The target was the Aste57867_14969 protein.

Target sequence: MRQFHLLRNRYHCPTVNVEKLWSLVSEQTKTAAETSKDGKAPIIDVTKSGYFKVLGKGRLPAVPVIVKAKYFSQEAENKIKAVGGACLLTA

Starting nanobody, numbered sequentially along the chain: QVQLVETGGGLVQTGGSLRLSCKASGRTSDIRYDGWFRQAPGKERDFVAKIIIYSGLTTYADSVKGRFTISRDNASNMVYLLMNNLKPEDTAVYYCAAHVIDIYYGEVEEVRFYWGQGTQVTVSS

The predicted pose of the binder on its target:
């Protein structure tokens, strides 16, 4: 007996890797962060782009960033901190 | 609040060396990286070097690569800039900077640089 794949989407957790984080903001924001002299660091809220969890695949540029997500893998957290950034959890 | 105090500036001949020091005090646990910037007369404040506390990763401006070395003693909150093979164009006021990201109960409270008073480096021909 096969009813539905009702649970297929219940635990759906869209993920984004650290290598793609900067693609979620405009080129203007990226350039401003790369050349910033005033200490501003952008907040990249991945949930606004439809992602819940940040994973650690790839490399981040050495530009500090504050990343907001529901979850972070340990590798992602380490890589974000390694460039001088910080991780924020959202409810 | 973070307070930064630079020392070690002075007058030096072309080809000489200096080591700048910076002591950070106050709420230093929120510092994510330290850096050195410099400002020549009539110019904007320019990036020189930074060091990230978590990873030890260093970054240098192209004009100083191979000649300057940034380092940090995390236990003492001291940051250093060793400047070798100095040139007249290195003449500037050098500023220590600390980049703070303060997160309190899941909210960003503060994101900014704190700056030292600056120390003069003069490189004579």
């Amino acid at each position: 007996m096969r009813q539905f794949h009702l649970l297929r989407n219940r635990y759906h957790c869209p993920t984004v890797n650290v290598e793609k984080l900067w693609s979620l903001v405009s080129e203007q924001t990226k350039t401003a962060a790369e050349t910033s002299k005033d200490g501003k660091a952008p907040i990249i809220d991945v949930t606004k782009s439809g992602y819940f969890k940040v994973l650690g695949k790839g490399r981040l540029p050495a530009v500090p960033v504050i990343v907001k997500a529901k979850y972070f893998s340990q590798e992602a957290e380490n890589k974000i901190k390694a460039v001088g950034g910080a991780c924020l959890l959202t409810a | 609040q973070v307070q930064l105090v630079e020392t070690g500036g002075g007058l030096v001949q072309t080809g000489g060396s200096l080591r700048l020091s910076c002591k950070a005090s106050g709420r230093t646990s929120d510092i994510r990286y330290d850096g050195w910037f410099r400002q020549a007369p009539g110019k904007e404040r320019d990036f020189v070097a930074k060091i990230i506390i978590y990873s030890g990763l260093t970054t240098y401006a192209d004009s100083v690569k191979g000649r300057f070395t940034i380092s940090r003693d995390n236990a003492s909150n001291m940051v250093y800039l060793l400047m070798n093979n100095l040139k007249p164009e290195d003449t500037a006021v050098y500023y220590c900077a600390a980049h703070v990201i303060d997160i309190y109960y899941g909210e960003v409270e503060e994101v900014r640089f704190y700056w030292g008073q600056g120390t003069q480096v003069t490189v004579s021909s």

All structures and outcomes were computed from modeled interfaces, so every statement about binding is a prediction rather than a measurement.

The first mutant, H99F, was predicted to bind far more weakly than the starting design. H99, in CDR3, had rested against target G39 and hydrogen-bonded to its backbone. Phenylalanine keeps a ring but has no polar atoms for that bond, which may explain why the model could not place the mutant reliably.

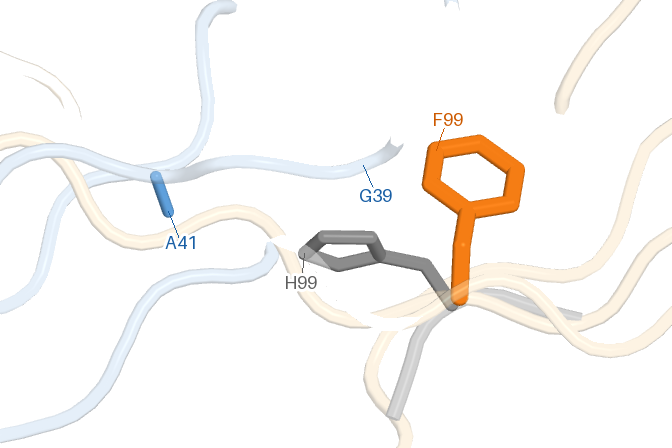
H99F overlaid on the earlier pose near target G39 and A41, with the old side chain gray, the new one orange and target residues blue. Only one of the repeated predictions is pictured each time, with dashes for its possible hydrogen bonds; the discussion ignores those that don't recur across predictions.

Y33M sharply decreased predicted affinity. The CDR1 tyrosine had lain against target P64, and with methionine the complex had no dependable pose. Aromatic rings stack well on proline, and a flexible methionine was probably a poor substitute for that flat face.

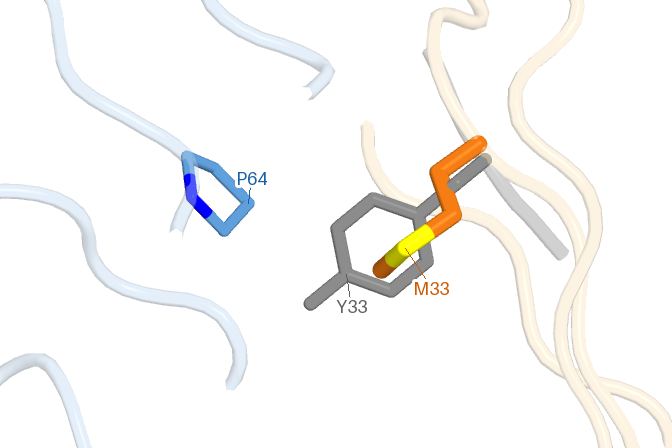
Y33M beside target P64.

The double mutant H99F/Y105D ranked far below the starting design, and its placement was uncertain. Y105, in CDR3, had made no lasting contact with the target. H99F had been enough to cause such a drop alone, so the result said little about the aspartate.

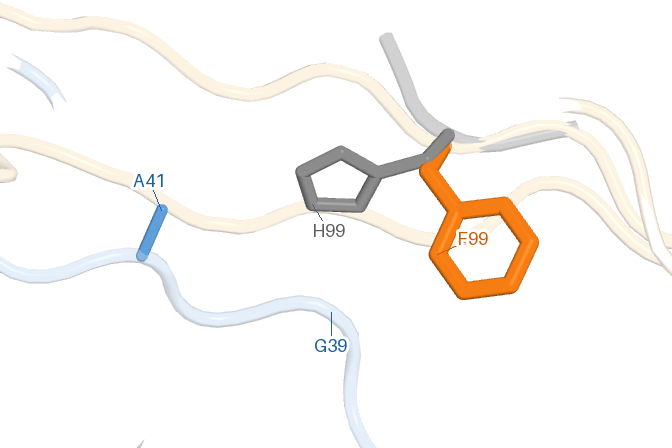
H99F superimposed on the earlier pose, with target G39 and A41.

I52V/V108F was predicted to diminish binding greatly. I52 in CDR2 had covered target A82, V83 and G84, while V108 in CDR3 had sat against target I66 and L88. One hydrophobic side chain shrank and the other grew considerably, but with no trustworthy pose, their effects could not be separated.

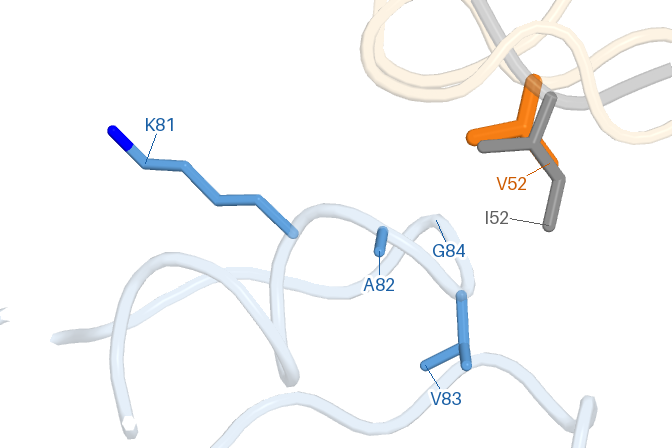
I52V near target K81, A82, V83 and G84.

I52V/H99N was predicted to bind more tightly and became the current lead. V52 still touched target V83 and G84, though no longer A82. N99 gave up histidine's nonpolar contact with target G39 but kept the backbone hydrogen bond, for which a small amide is well suited. Elsewhere in CDR3, E107 formed a salt bridge with target K68 and V108 reached target I43, while I101 lost target A86.

Neither mutation could be credited alone. The tolerance of valine here did suggest that the bulky V108F had been the problem in the previous mutant.

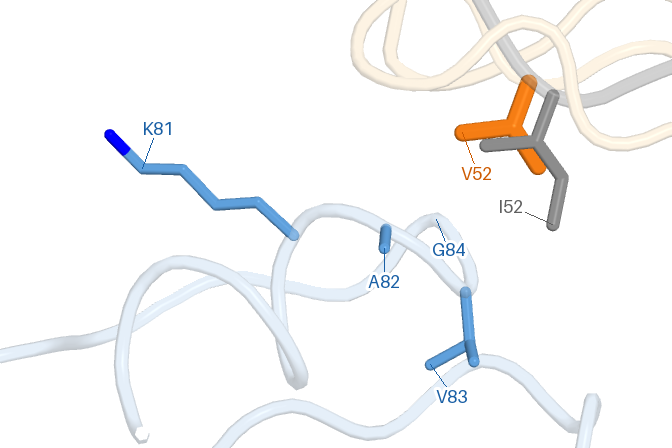
I52V alongside target K81 through G84.

Predicted affinity fell steeply with Y54I/S55A. These CDR2 residues had held a target helix: Y54 lay along N78, K81 and A82 and hydrogen-bonded to N78, while S55 touched A82 and bonded to its backbone. The mutations removed both hydroxyls and the aromatic ring, a plausible reason why no convincing complex emerged, although the share of each was unknown.

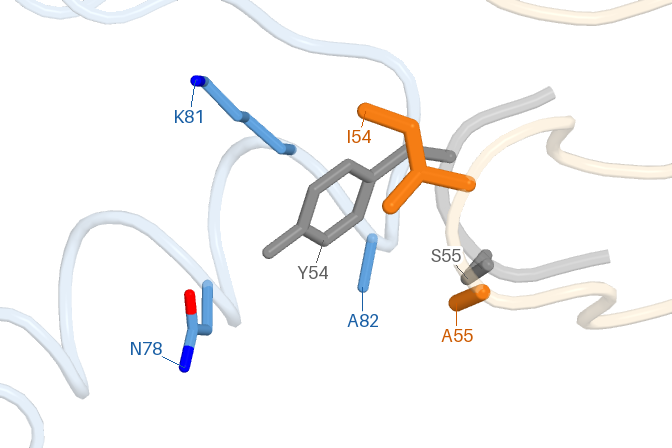
Y54I/S55A with target N78, K81 and A82.

V52H ranked much lower than the current lead and could not be positioned with confidence. V52 had fitted against target V83 and G84 at the end of the helix. Isoleucine and valine had both been accommodated there, so histidine's polar ring probably had the wrong shape and chemistry for the spot.

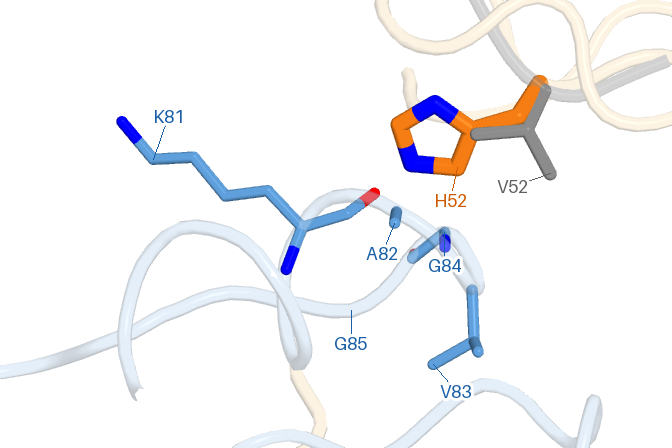
V52H laid onto the earlier pose, near target K81 through G85.

With I101N, the nanobody was predicted to bind much more weakly. I101 in CDR3 had made a hydrophobic contact with I66 on a target strand. Asparagine would put an amide against a side chain that offers no hydrogen-bonding partner, which could account for the lack of a settled pose.

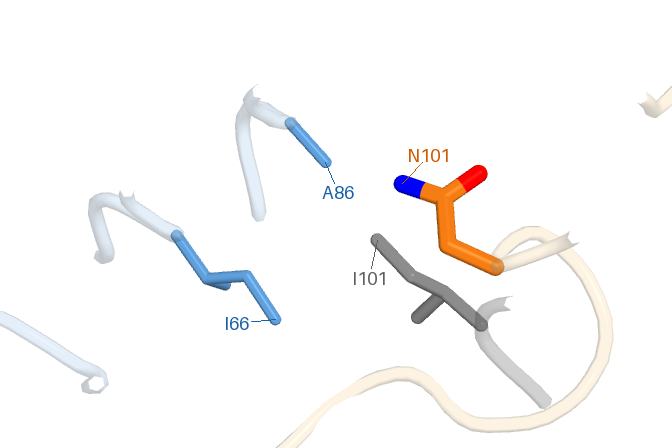
I101N near target I66 and A86.

F113V also brought a large decrease in predicted affinity, leaving the binding mode unresolved. The CDR3 phenylalanine had lain over target D38 and G39. Glycine leaves the backbone exposed for a flat ring to cover, and valine was probably too short to do the same.

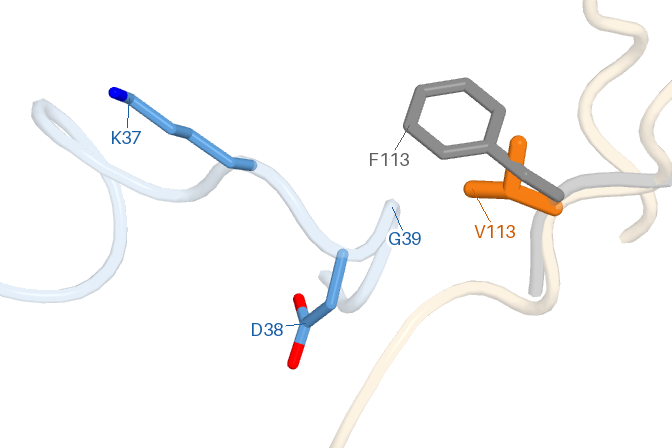
F113V overlaid on the earlier pose, with target K37, D38 and G39.

S55V/R112L was predicted to weaken binding severely and gave no reliable pose. S55 had hydrogen-bonded to the backbone of target A82, whereas R112 in CDR3 had only grazed target D38 and G39. Valine cannot make serine's bond, making it the more obvious suspect, but losing a positive charge near target D38 might also have mattered.

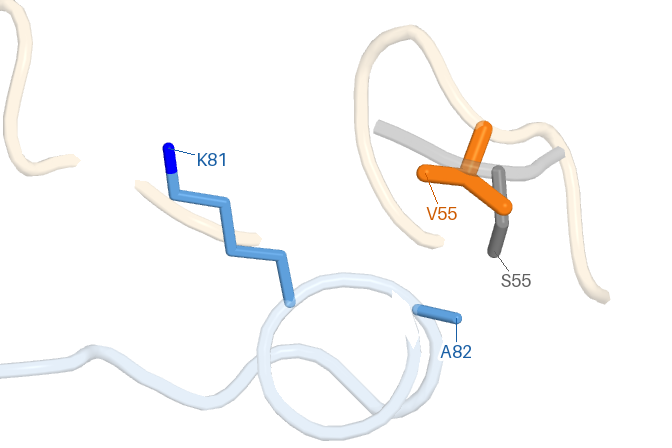
S55V superimposed on the earlier pose, beside target K81 and A82.

V111N was predicted to boost binding, and it joined I52V/H99N in the current lead. In the preceding lead, this CDR3 valine had touched target I66. Asparagine instead lay against target K40 and A41 and hydrogen-bonded to the A41 backbone.

Further hydrogen bonds appeared between the backbones of F113 and target D38, between the framework R45 backbone and target K37, and between K50 in CDR2 and the backbone of target A62. The E107 salt bridge to target K68 and the V108 contact with target I43 were lost. A firmer polar hold on the target's K37–A41 loop apparently outweighed those losses.

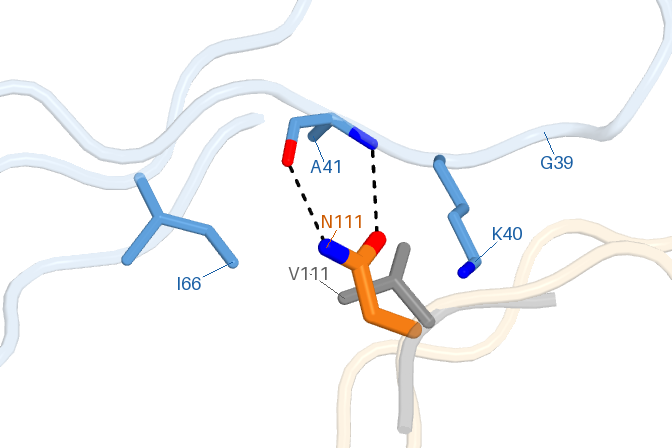
V111N among target G39, K40, A41 and I66.

Y105D, now on its own, left predicted affinity essentially unchanged and was not carried forward. Neither tyrosine nor aspartate engaged the target consistently, which fitted a CDR3 position lying outside the interface.

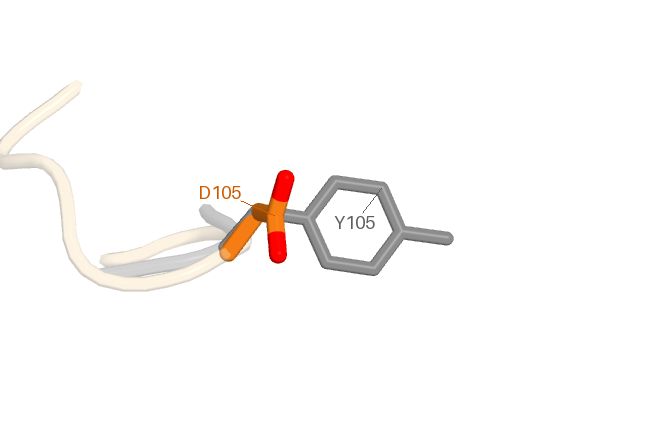
Y105D, with no target residue close enough to be drawn.

Y33D/I103T ranked far lower than the current lead. D33 only brushed target P64, where tyrosine had made solid contact, while T103 in CDR3 still met target L88 as isoleucine had. K50 also lost its hydrogen bond to target A62, and Y54 no longer rested against target N78. The contacts pointed toward the missing ring at position 33, although a more polar residue against target L88 could have contributed.

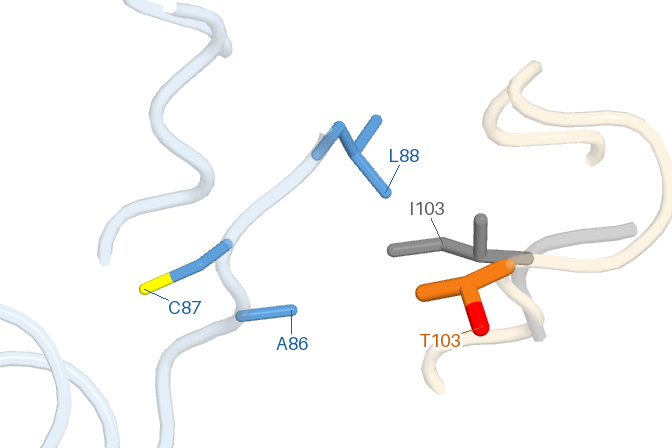
I103T with target A86, C87 and L88.

Y54E/N99K was predicted to bind far more weakly, and the model found no credible arrangement for it. Glutamate removed the ring that had spanned target N78, K81 and A82. Lysine replaced the compact amide bonded to target G39 with a long, positive side chain, near a loop already carrying target K37 and K40. Either change could have disrupted the interface.

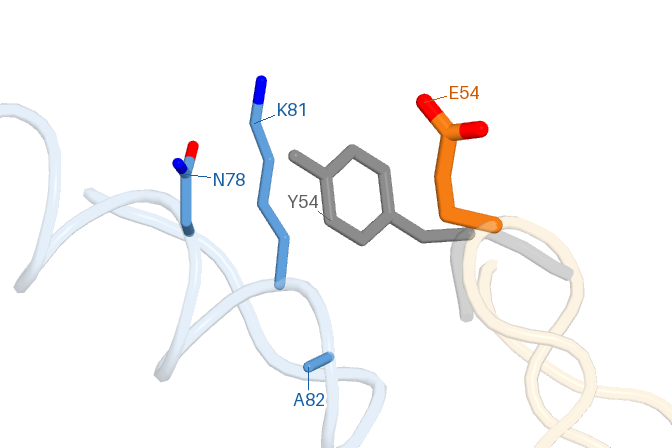
Y54E laid onto the earlier pose, with target N78, K81 and A82.

Predicted affinity increased with D102R/E107H, and both CDR3 mutations were kept in the current lead. Position 102 had no persistent target contact before or after, and position 107 only skimmed target L88 with either side chain. The K50 hydrogen bond to target A62 disappeared. The contacts therefore did not explain the gain. Removing two acidic residues might have altered the loop's shape or electrostatics, but neither mutation was tested alone.

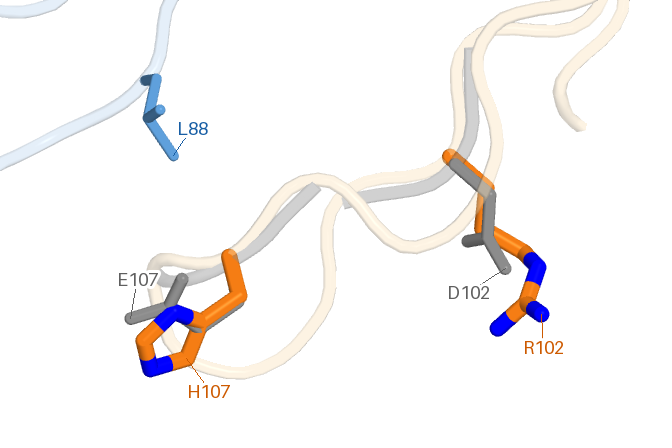
D102R/E107H near target L88.

Y33K was predicted to diminish binding substantially. Lysine still reached target P64, and K50 regained its hydrogen bond to target A62, but Y54 again stopped resting against target N78. Together with the methionine result, this suggested that merely touching the proline was insufficient, and that tyrosine's rigid ring helped seat the nanobody.

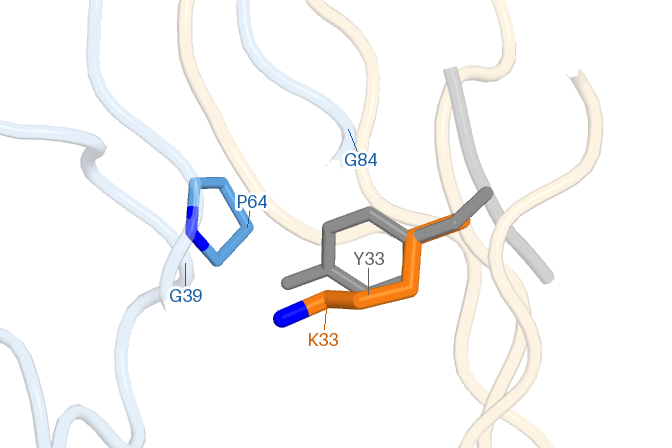
Y33K with target G39, P64 and G84.

The best design overall carried I52V/H99N/D102R/E107H/V111N. It was predicted to bind far more tightly than the starting nanobody, and its interface was modeled with confidence.

Final sequence: QVQLVETGGGLVQTGGSLRLSCKASGRTSDIRYDGWFRQAPGKERDFVAKIVIYSGLTTYADSVKGRFTISRDNASNMVYLLMNNLKPEDTAVYYCAANVIRIYYGHVEENRFYWGQGTQVTVSS

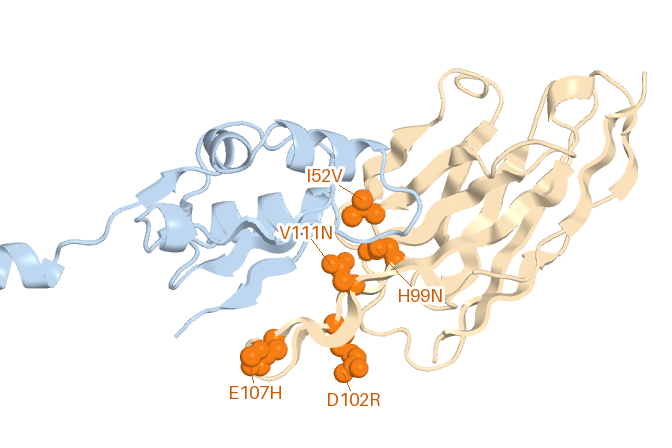
The whole final complex, with the target pale blue, the binder pale orange and side chains that differ from the start as orange spheres.

Along the target's K37–A41 loop, the predictions favored compact polar side chains that could bond to exposed backbone: binder N99 to target G39, and binder N111 to target A41. They also favored the broad ring of F113 over target K37, D38 and G39. In the final model, framework E44 and D46 added salt bridges to target K37, though neither was mutated.

At the target's helix, the preferred CDR2 combined a small branched hydrophobic residue at 52 against target V83 and G84, tyrosine at 54 along target N78, K81 and A82, and serine at 55 bonded to the target A82 backbone. Target P64 was best met by the ring of Y33. On the target's strands, the favored design kept aliphatic side chains, with I101 and V108 against target I66 and I103 against target L88. Binder position 105 tolerated aspartate, and R102 with H107 was favored as a pair for unclear reasons.

The single mutants argued against a flexible replacement for Y33, histidine at 52, phenylalanine at 99, a polar residue at 101 and a small one at 113. Less certainly, because the evidence came from double mutants, the predictions also disfavored removing the hydroxyls at 54 and 55 or adding bulk at 108.